The target is a Paenibacillus spike base protein of the RCAP_Rcc01079 family.

Target sequence (possibly a single domain): MSTRMSSRLDPLPVKQASDYVAVTPSDTADLPDGKCVGIYCGVGGDVAVVSPSGNAVTIKAVPAGVPLFLPAKRIKATGTTATNILALY

Starting nanobody, numbered sequentially along the chain: QVQLVESGGGLVQPGGSLRLSCAASGRFLNGLFINWVRQPPGKGLEWVSGIIWSTGVQVYADSVEGRFTIIRDNDKKMVYLQMTSLKTEDTAVYYCAKDYGRISLEVEYLDSEGQGTQVTVSS

Co-folded model of the target and the binder:
């Protein structure tokens, strides 16, 4: 039983995007292609997501044109002000 | 590897404010993501907020969004958590933790070396 976060000494694998999928934000449906490894916005703003573990999370002021390698299983409509969003796989 | 040490906890009233500090030292590698996680009394760890060191992009759990602000000071190698509109449910030990190369938003993958700093929100 562990009561603390463990230390990691080995580098984690670097994620690479191999595909881009257009997102229709939804408060009720997860991304149809499964959890993404990153998010790209054509028009910047906030992006509200559900993380792969189920946490509701807001990414603030995502810049337009910059892929961010933050994971999500859902891109929510409520709380998302960015548009032209691509999920990166 | 970067070393993280948190401080700044205390006792505050509901509606009050408090700023936590995370001092970072050592070797800053590409992909550094610095996080605050917390452990409420008798509960497991809960991710609160993170900041991508290179870009300054801030990420918040919805439970704290709009009330907490994560702040990076590159010159002083500090990350702060400015907490406002504090509620009794924010009572917890707060830890500063890091991740590299992969941002998972999961406490199991975060690395912390500090003892944490206690925040108590009570009348």
């Amino acid at each position: 039983m562990s009561t603390r976060m463990s230390s990691r000494l080995d580098p984690l694998p670097v994620k690479q995007a191999s595909d881009y999928v257009a997102v229709t934000p939804s408060d009720t449906a997860d991304l149809p292609d499964g959890k993404c490894v990153g998010i790209y916005c054509g028009v910047g703003g906030d992006v509200a997501v559900v993380s792969p573990s189920g946490n509701a999370v807001t990414i603030k002021a995502v810049p337009a044109g910059v892929p961010l390698f933050l994971p999500a299983k859902r891109i929510k409509a409520t709380g998302t002000t960015a548009t032209n969003i691509l999920a990166l796989y | 590897q970067v070393q993280l040490v948190e401080s700044g906890g205390g006792l505050v009233q509901p509606g009050g404010s408090l700023r936590l500090s995370c001092a970072a030292s050592g070797r800053f590698l590409n992909g550094l993501f610095i996080n605050w996680v917390r452990q409420p009394p008798g509960k497991g760890l809960e991710w609160v907020s993170g900041i991508i060191w290179s870009t300054g992009v801030q990420v918040y759990a919805d439970s704290v969004e709009g009330r907490f602000t994560i702040i990076r000071d590159n010159d002083k190698k500090m990350v702060y958590l400015q907490m406002t509109s504090l509620k009794t449910e924010d009572t917890a030990v707060y830890y500063c933790a890091k991740d590299y190369g992969r941002i998972s938003l999961e406490v199991e993958y975060l690395d912390s070396e500090g003892q944490g700093t206690q925040v108590t929100v009570s009348s």

All structures and binding outcomes here are computer predictions, not measurements.

## Trial 1: positions 33 and 102

In the starting nanobody, Phe33 has no consistent contact with the target, while Arg102 rests against target Leu12. What does Phe33→Met/Arg102→Lys do?

Prediction: The pair is predicted to improve binding, and this design becomes the template, the best so far, on which further swaps are made. Met33 reaches target Leu70, binder Val59 lets go of that leucine, and Lys102 has no lasting partner. Flexible methionine may fit the hydrophobic surface better, though either swap could be responsible.

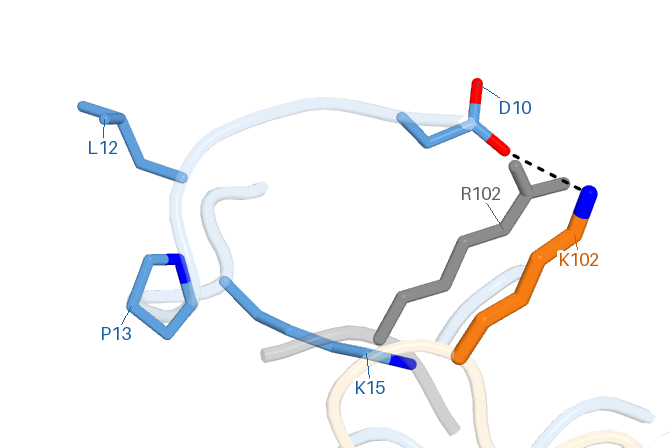
Arg102→Lys near target Asp10, Leu12, Pro13 and Lys15, with the old side chain gray, the new one orange and target residues blue. The close-ups each come from a single predicted structure, whose polar contacts are dashed; a bond that most other predictions lack is treated as absent in the text.

## Trial 2: positions 59, 101 and 106

Binder Val59 touches target Ile59, the Gly101 backbone hydrogen-bonds to target Lys15, and Glu106 hydrogen-bonds to target Ser53. How does Val59→Leu/Gly101→Gln/Glu106→Trp fare?

Prediction: It is a poorer predicted binder, so the template stays. The pose shifts, Leu59 spreads across target Val57, Ile59 and Leu70, and Gln101 also meets that leucine. Trp106 finds no partner, and binder Asp62 loses its hydrogen bond to the target Thr58 backbone. The lost polar contacts may outweigh the added packing.

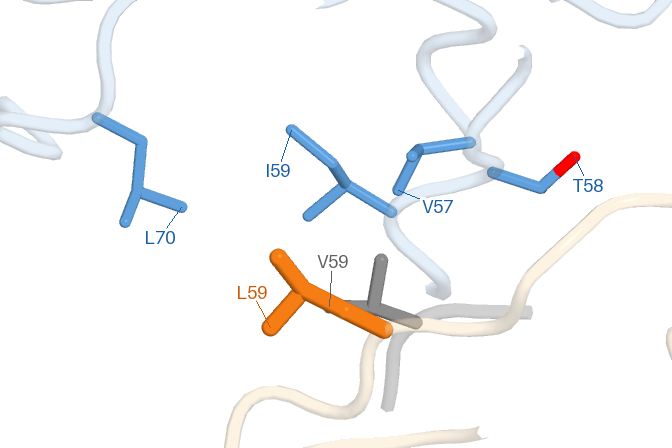
Val59→Leu beside target Val57, Thr58, Ile59 and Leu70.

## Trial 3: positions 33, 52 and 106

Binder Met33 and Ile52 both lie against target Leu70, and Glu106 engages target Ser53. What follows from Met33→Val/Ile52→Leu/Glu106→Met?

Prediction: The variant is far less likely to bind, by the model, and is dropped. It cannot be placed reliably, so its contacts are unknown. Methionine cannot reproduce glutamate's hydrogen bonds, but the reshaped hydrophobic side chains may also contribute.

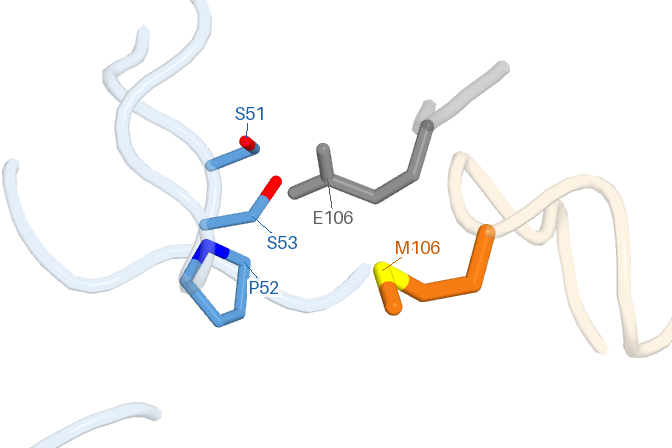
Glu106→Met near target Ser51, Pro52 and Ser53.

## Trial 4: position 52

Binder Ile52 sits against Leu70 in a target loop. Does Ile52→Trp help or hurt?

Prediction: The predicted effect is negative, and isoleucine stays. Trp52 still touches target Leu70 and binder Val59 gains contact with target Val57, but binder Asp62 loses its bond to the target Thr58 backbone. The bulky ring may nudge the interface out of alignment.

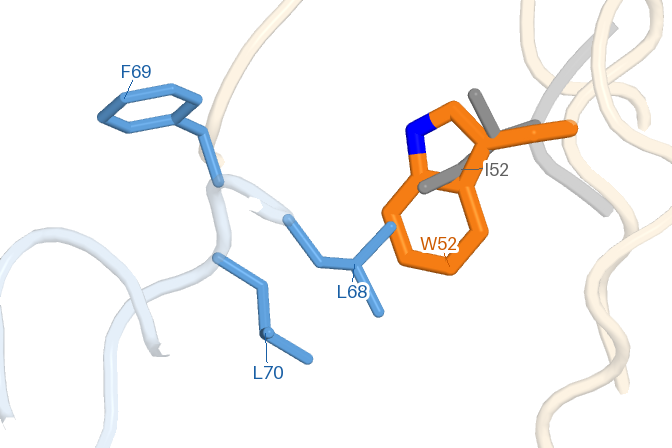
Ile52→Trp beside target Leu68, Phe69 and Leu70.

## Trial 5: position 57

The binder's Val57 makes a hydrophobic contact with target Leu68. What happens with Val57→Phe?

Prediction: This is expected to be a much weaker binder and is set aside. No dependable binding pose emerges. Since both side chains are hydrophobic, the likely problem is size or shape, with too little room for a ring.

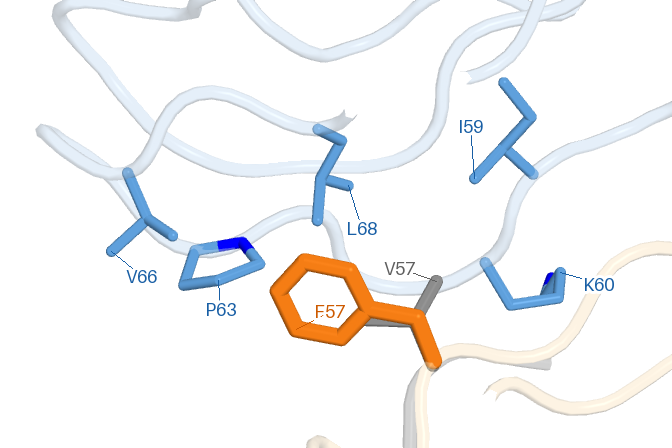
Val57→Phe overlaid on the template's pose, near target Ile59, Lys60, Pro63, Val66 and Leu68.

## Trial 6: positions 59, 104 and 106

Binder Val59 contacts target Ile59, Ser104 grazes target Pro71, and Glu106 bonds to target Ser53. How does Val59→Gln/Ser104→Phe/Glu106→Gln compare?

Prediction: The swaps are predicted to impair binding severely and are not kept. The pose is too uncertain to read. A polar amide facing isoleucine, added bulk and a lost charge are all possible causes.

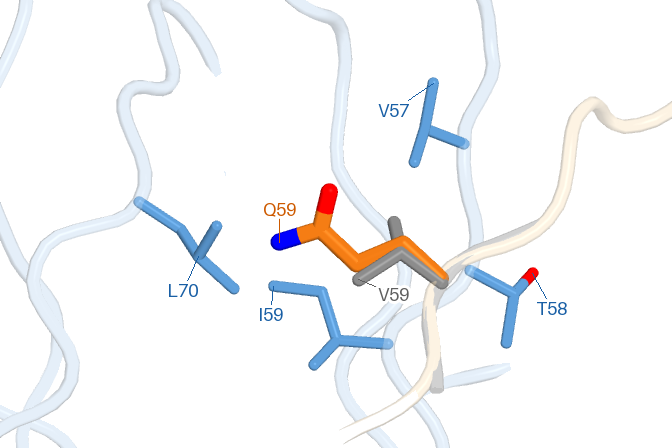
Val59→Gln overlaid on the template's pose, beside target Val57, Thr58, Ile59 and Leu70.

## Trial 7: positions 58 and 102

Binder Gln58 pairs with target Lys60 through a backbone hydrogen bond, while Lys102 has no regular partner. What comes of Gln58→Tyr/Lys102→Trp?

Prediction: The result is a far poorer predicted binder, leaving the template unchanged. The model finds no convincing placement. The old contacts do not explain this, since tyrosine could in principle make the same backbone bond.

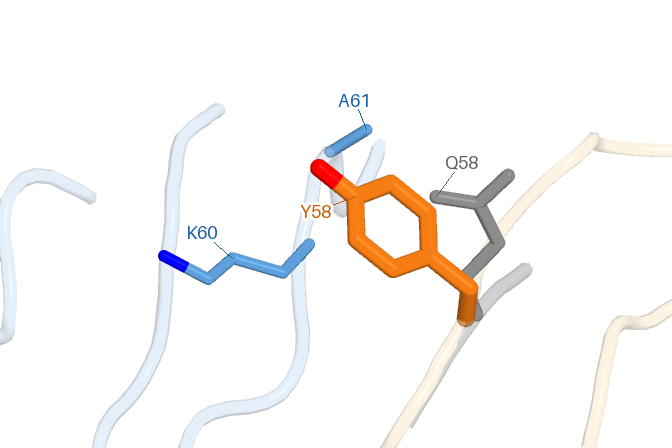
Gln58→Tyr near target Lys60 and Ala61.

## Trial 8: positions 30, 58 and 101

Binder Asn30 makes no sustained contact, and the backbones of Gln58 and Gly101 bond to target Lys60 and Lys15, respectively. What does Asn30→Pro/Gln58→Arg/Gly101→Phe change?

Prediction: By the model, this variant is less likely to bind, and it is discarded. Pro30 stays unengaged and Arg58 keeps the backbone pairing. Phe101 only brushes target Phe69 and lacks the bond to target Lys15. Losing glycine's flexibility may matter, though that swap is not tested alone.

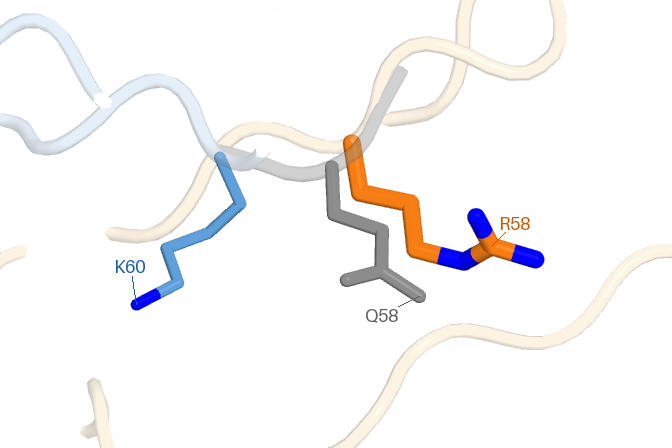
Gln58→Arg beside target Lys60.

## Trial 9: positions 52, 58 and 105

Binder Ile52 and Leu105 lean on target Leu70 and Val57, respectively, and Gln58 pairs with the target Lys60 backbone. Where does Ile52→Asp/Gln58→Tyr/Leu105→Gly lead?

Prediction: The predicted effect is strongly negative, and the template stands. No trustworthy complex results. Putting a charge beside leucine and removing a hydrophobic side chain could both be costly, and Tyr58 may share the blame.

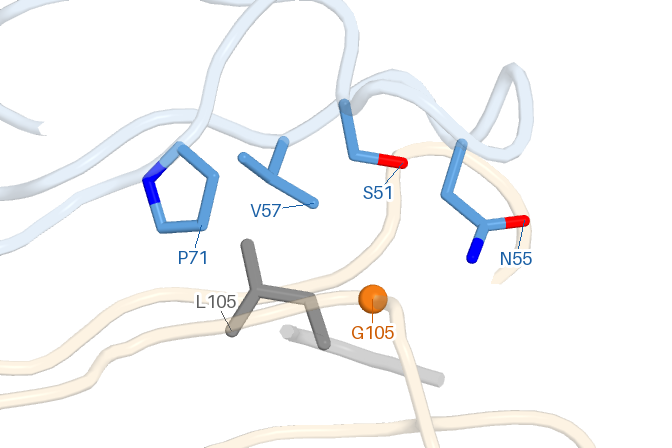
Leu105→Gly near target Ser51, Asn55, Val57 and Pro71.

## Trial 10: position 105

Binder Leu105 rests on Val57 in a target strand. What is the effect of Leu105→Tyr?

Prediction: The variant is expected to be a stronger binder and becomes the template. Tyr105 keeps the contact with target Val57, extends over target Ser51, Leu70 and Pro71, and hydrogen-bonds to that proline's backbone. Tyrosine probably suits this spot because its ring covers a largely hydrophobic patch while its hydroxyl can satisfy a backbone carbonyl.

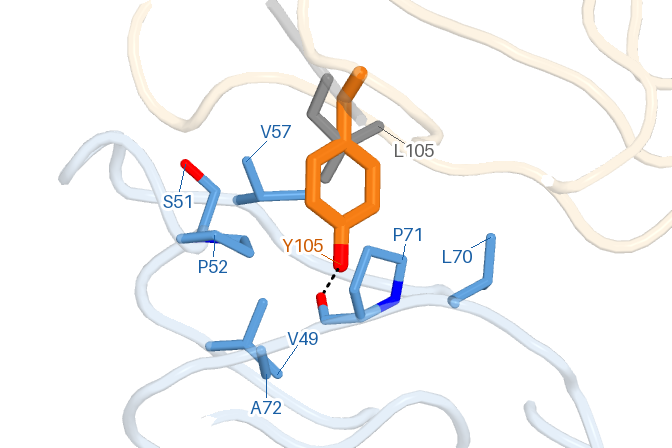
Leu105→Tyr among target Val49, Ser51, Val57, Leu70 and Pro71.

## Trial 11: positions 58 and 105

Binder Gln58 bonds to the target Lys60 backbone, and Tyr105 now covers the patch around target Pro71. How does Gln58→Ala/Tyr105→His do?

Prediction: This pair is predicted to impair binding greatly and is left behind. The binder's position becomes uncertain. Histidine, shorter and more polar, may fail to replace tyrosine's packing and hydrogen bond, but an effect of Ala58 cannot be excluded.

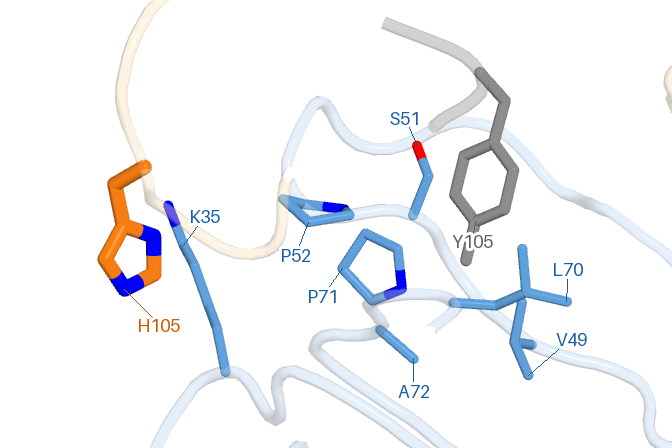
Tyr105→His overlaid on the template's pose, near target Val49, Ser51, Leu70 and Pro71.

## Trial 12: positions 59 and 100

Binder Val59 meets target Ile59, and Tyr100 lies against target Leu12. What about Val59→Asn/Tyr100→Lys?

Prediction: A much weaker binder is expected, so neither swap is kept. There is no reliable pose to inspect. Both swaps put polar or charged groups opposite hydrophobic target residues, which plausibly spoils the packing.

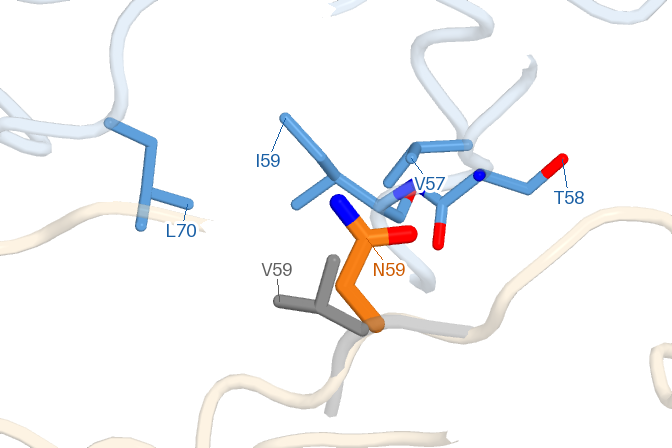
Val59→Asn overlaid on the template's pose, beside target Val57, Thr58, Ile59 and Leu70.

## Trial 13: position 30

Binder Asn30 has no persistent contact with the target. What does Asn30→Glu bring?

Prediction: Predicted binding is about the same, and the template keeps asparagine. Glu30 is equally unengaged, so the added charge probably faces solvent.

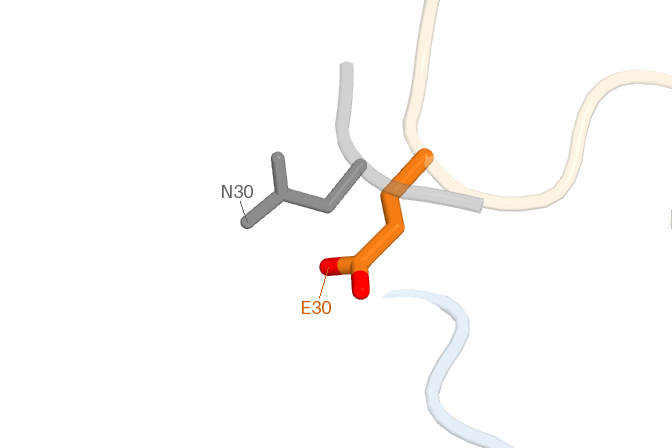
Asn30→Glu, with no target residue close enough to draw.

## Trial 14: position 106

Binder Glu106 hydrogen-bonds to both the backbone and side chain of target Ser53. How does Glu106→Ser turn out?

Prediction: It is a poorer predicted binder, and glutamate stays. Ser106 loses these bonds and the pose shifts. Binder Leu45 and Tyr100 gain contacts with target Met5 and Arg4, respectively, and binder Leu110 forms a backbone bond with that methionine. These gains apparently fail to compensate for a side chain too short to hold the target's Ser53 loop.

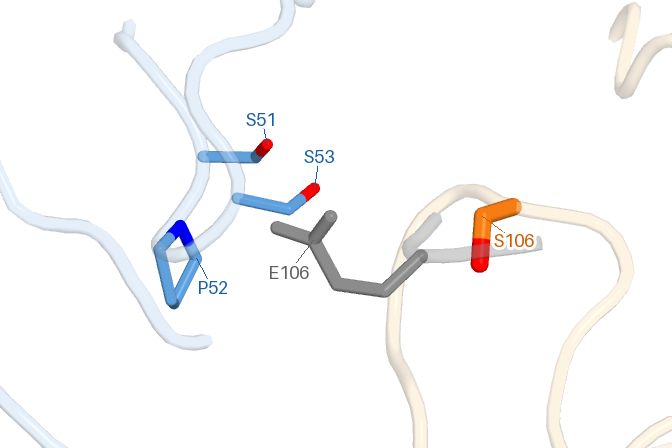
Glu106→Ser near target Ser51, Pro52 and Ser53.

## Trial 15: position 112

Binder Ser112 has no stable partner on the target. What happens with Ser112→Gln?

Prediction: The predicted effect is roughly neutral, and the swap is not adopted. Gln112 finds no partner either, presumably because it lies too far from the interface.

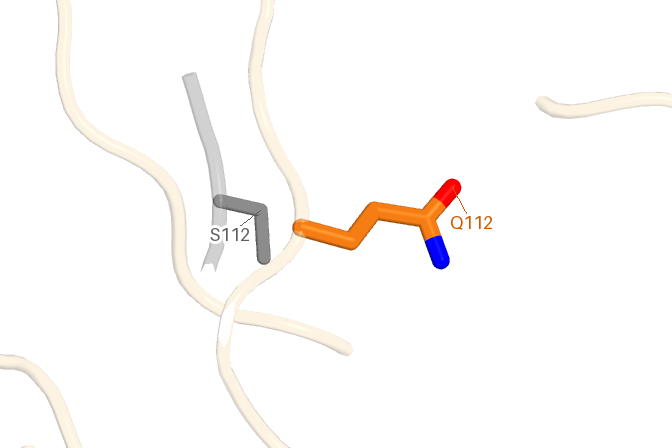
Ser112→Gln, with no target residue near enough to show.

## Trial 16: positions 30, 55 and 104

Binder Asn30 and Thr55 lack consistent contacts, while Ser104 skims target Phe69, Leu70 and Pro71. How does Asn30→Glu/Thr55→Leu/Ser104→Ala fare?

Prediction: It is a better predicted binder and becomes the template. Glu30 remains unengaged, Leu55 brushes target Val66 and Leu68, and Ala104 lightly meets target Leu70 and Pro71. Asn30→Glu alone makes little difference, so the gain may come from less polar side chains along this hydrophobic rim. The contacts are faint, however, and neither of those swaps is tested alone.

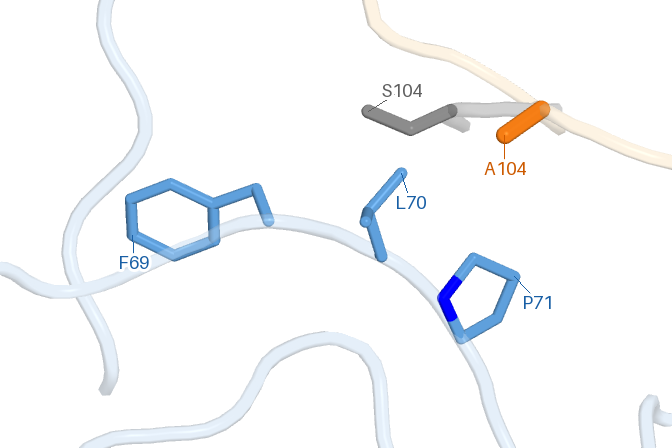
Ser104→Ala beside target Phe69, Leu70 and Pro71.

## Which design comes out best?

The design from trial 16 is a far better predicted binder than the start, with a confidently modelled interface. It carries Asn30→Glu/Phe33→Met/Thr55→Leu/Arg102→Lys/Ser104→Ala/Leu105→Tyr.

Final sequence: QVQLVESGGGLVQPGGSLRLSCAASGRFLEGLMINWVRQPPGKGLEWVSGIIWSLGVQVYADSVEGRFTIIRDNDKKMVYLQMTSLKTEDTAVYYCAKDYGKIAYEVEYLDSEGQGTQVTVSS

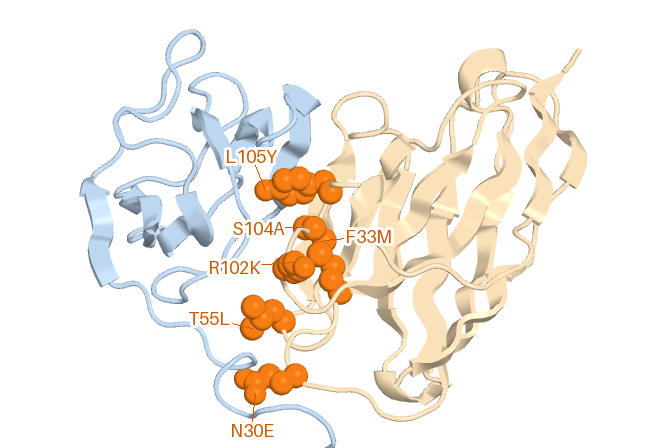
The final complex, with the target pale blue, the binder pale orange and side chains that differ from the start as orange spheres.

## What does this target want from a binder?

The predictions favor a binder that lines up along the target strand running through Ala56 to Lys60. Binder Gln58, Tyr60 and Asp62 supply backbone hydrogen bonds there, while the acidic Asp62 and Glu65 form salt bridges with target Lys76 and Lys60, respectively.

Beside this strand, they favor closely fitted hydrophobic side chains. Binder Met33, Ile52 and Val57 cover target Leu68 and Leu70, and binder Trp47 and Val59 meet target Val57 and Ile59. Single swaps support tyrosine at binder position 105, for packing plus a hydrogen bond, and glutamate at 106, to reach target Ser53. Nonpolar residues at binder positions 55 and 104 may help, on weaker evidence.

The predictions argue against large aromatic rings at binder positions 52 and 57 and against shortening Glu106 to serine. Polar residues at binder position 59 and replacements for Gln58 or Gly101 also look unfavorable, although these appear only alongside other swaps.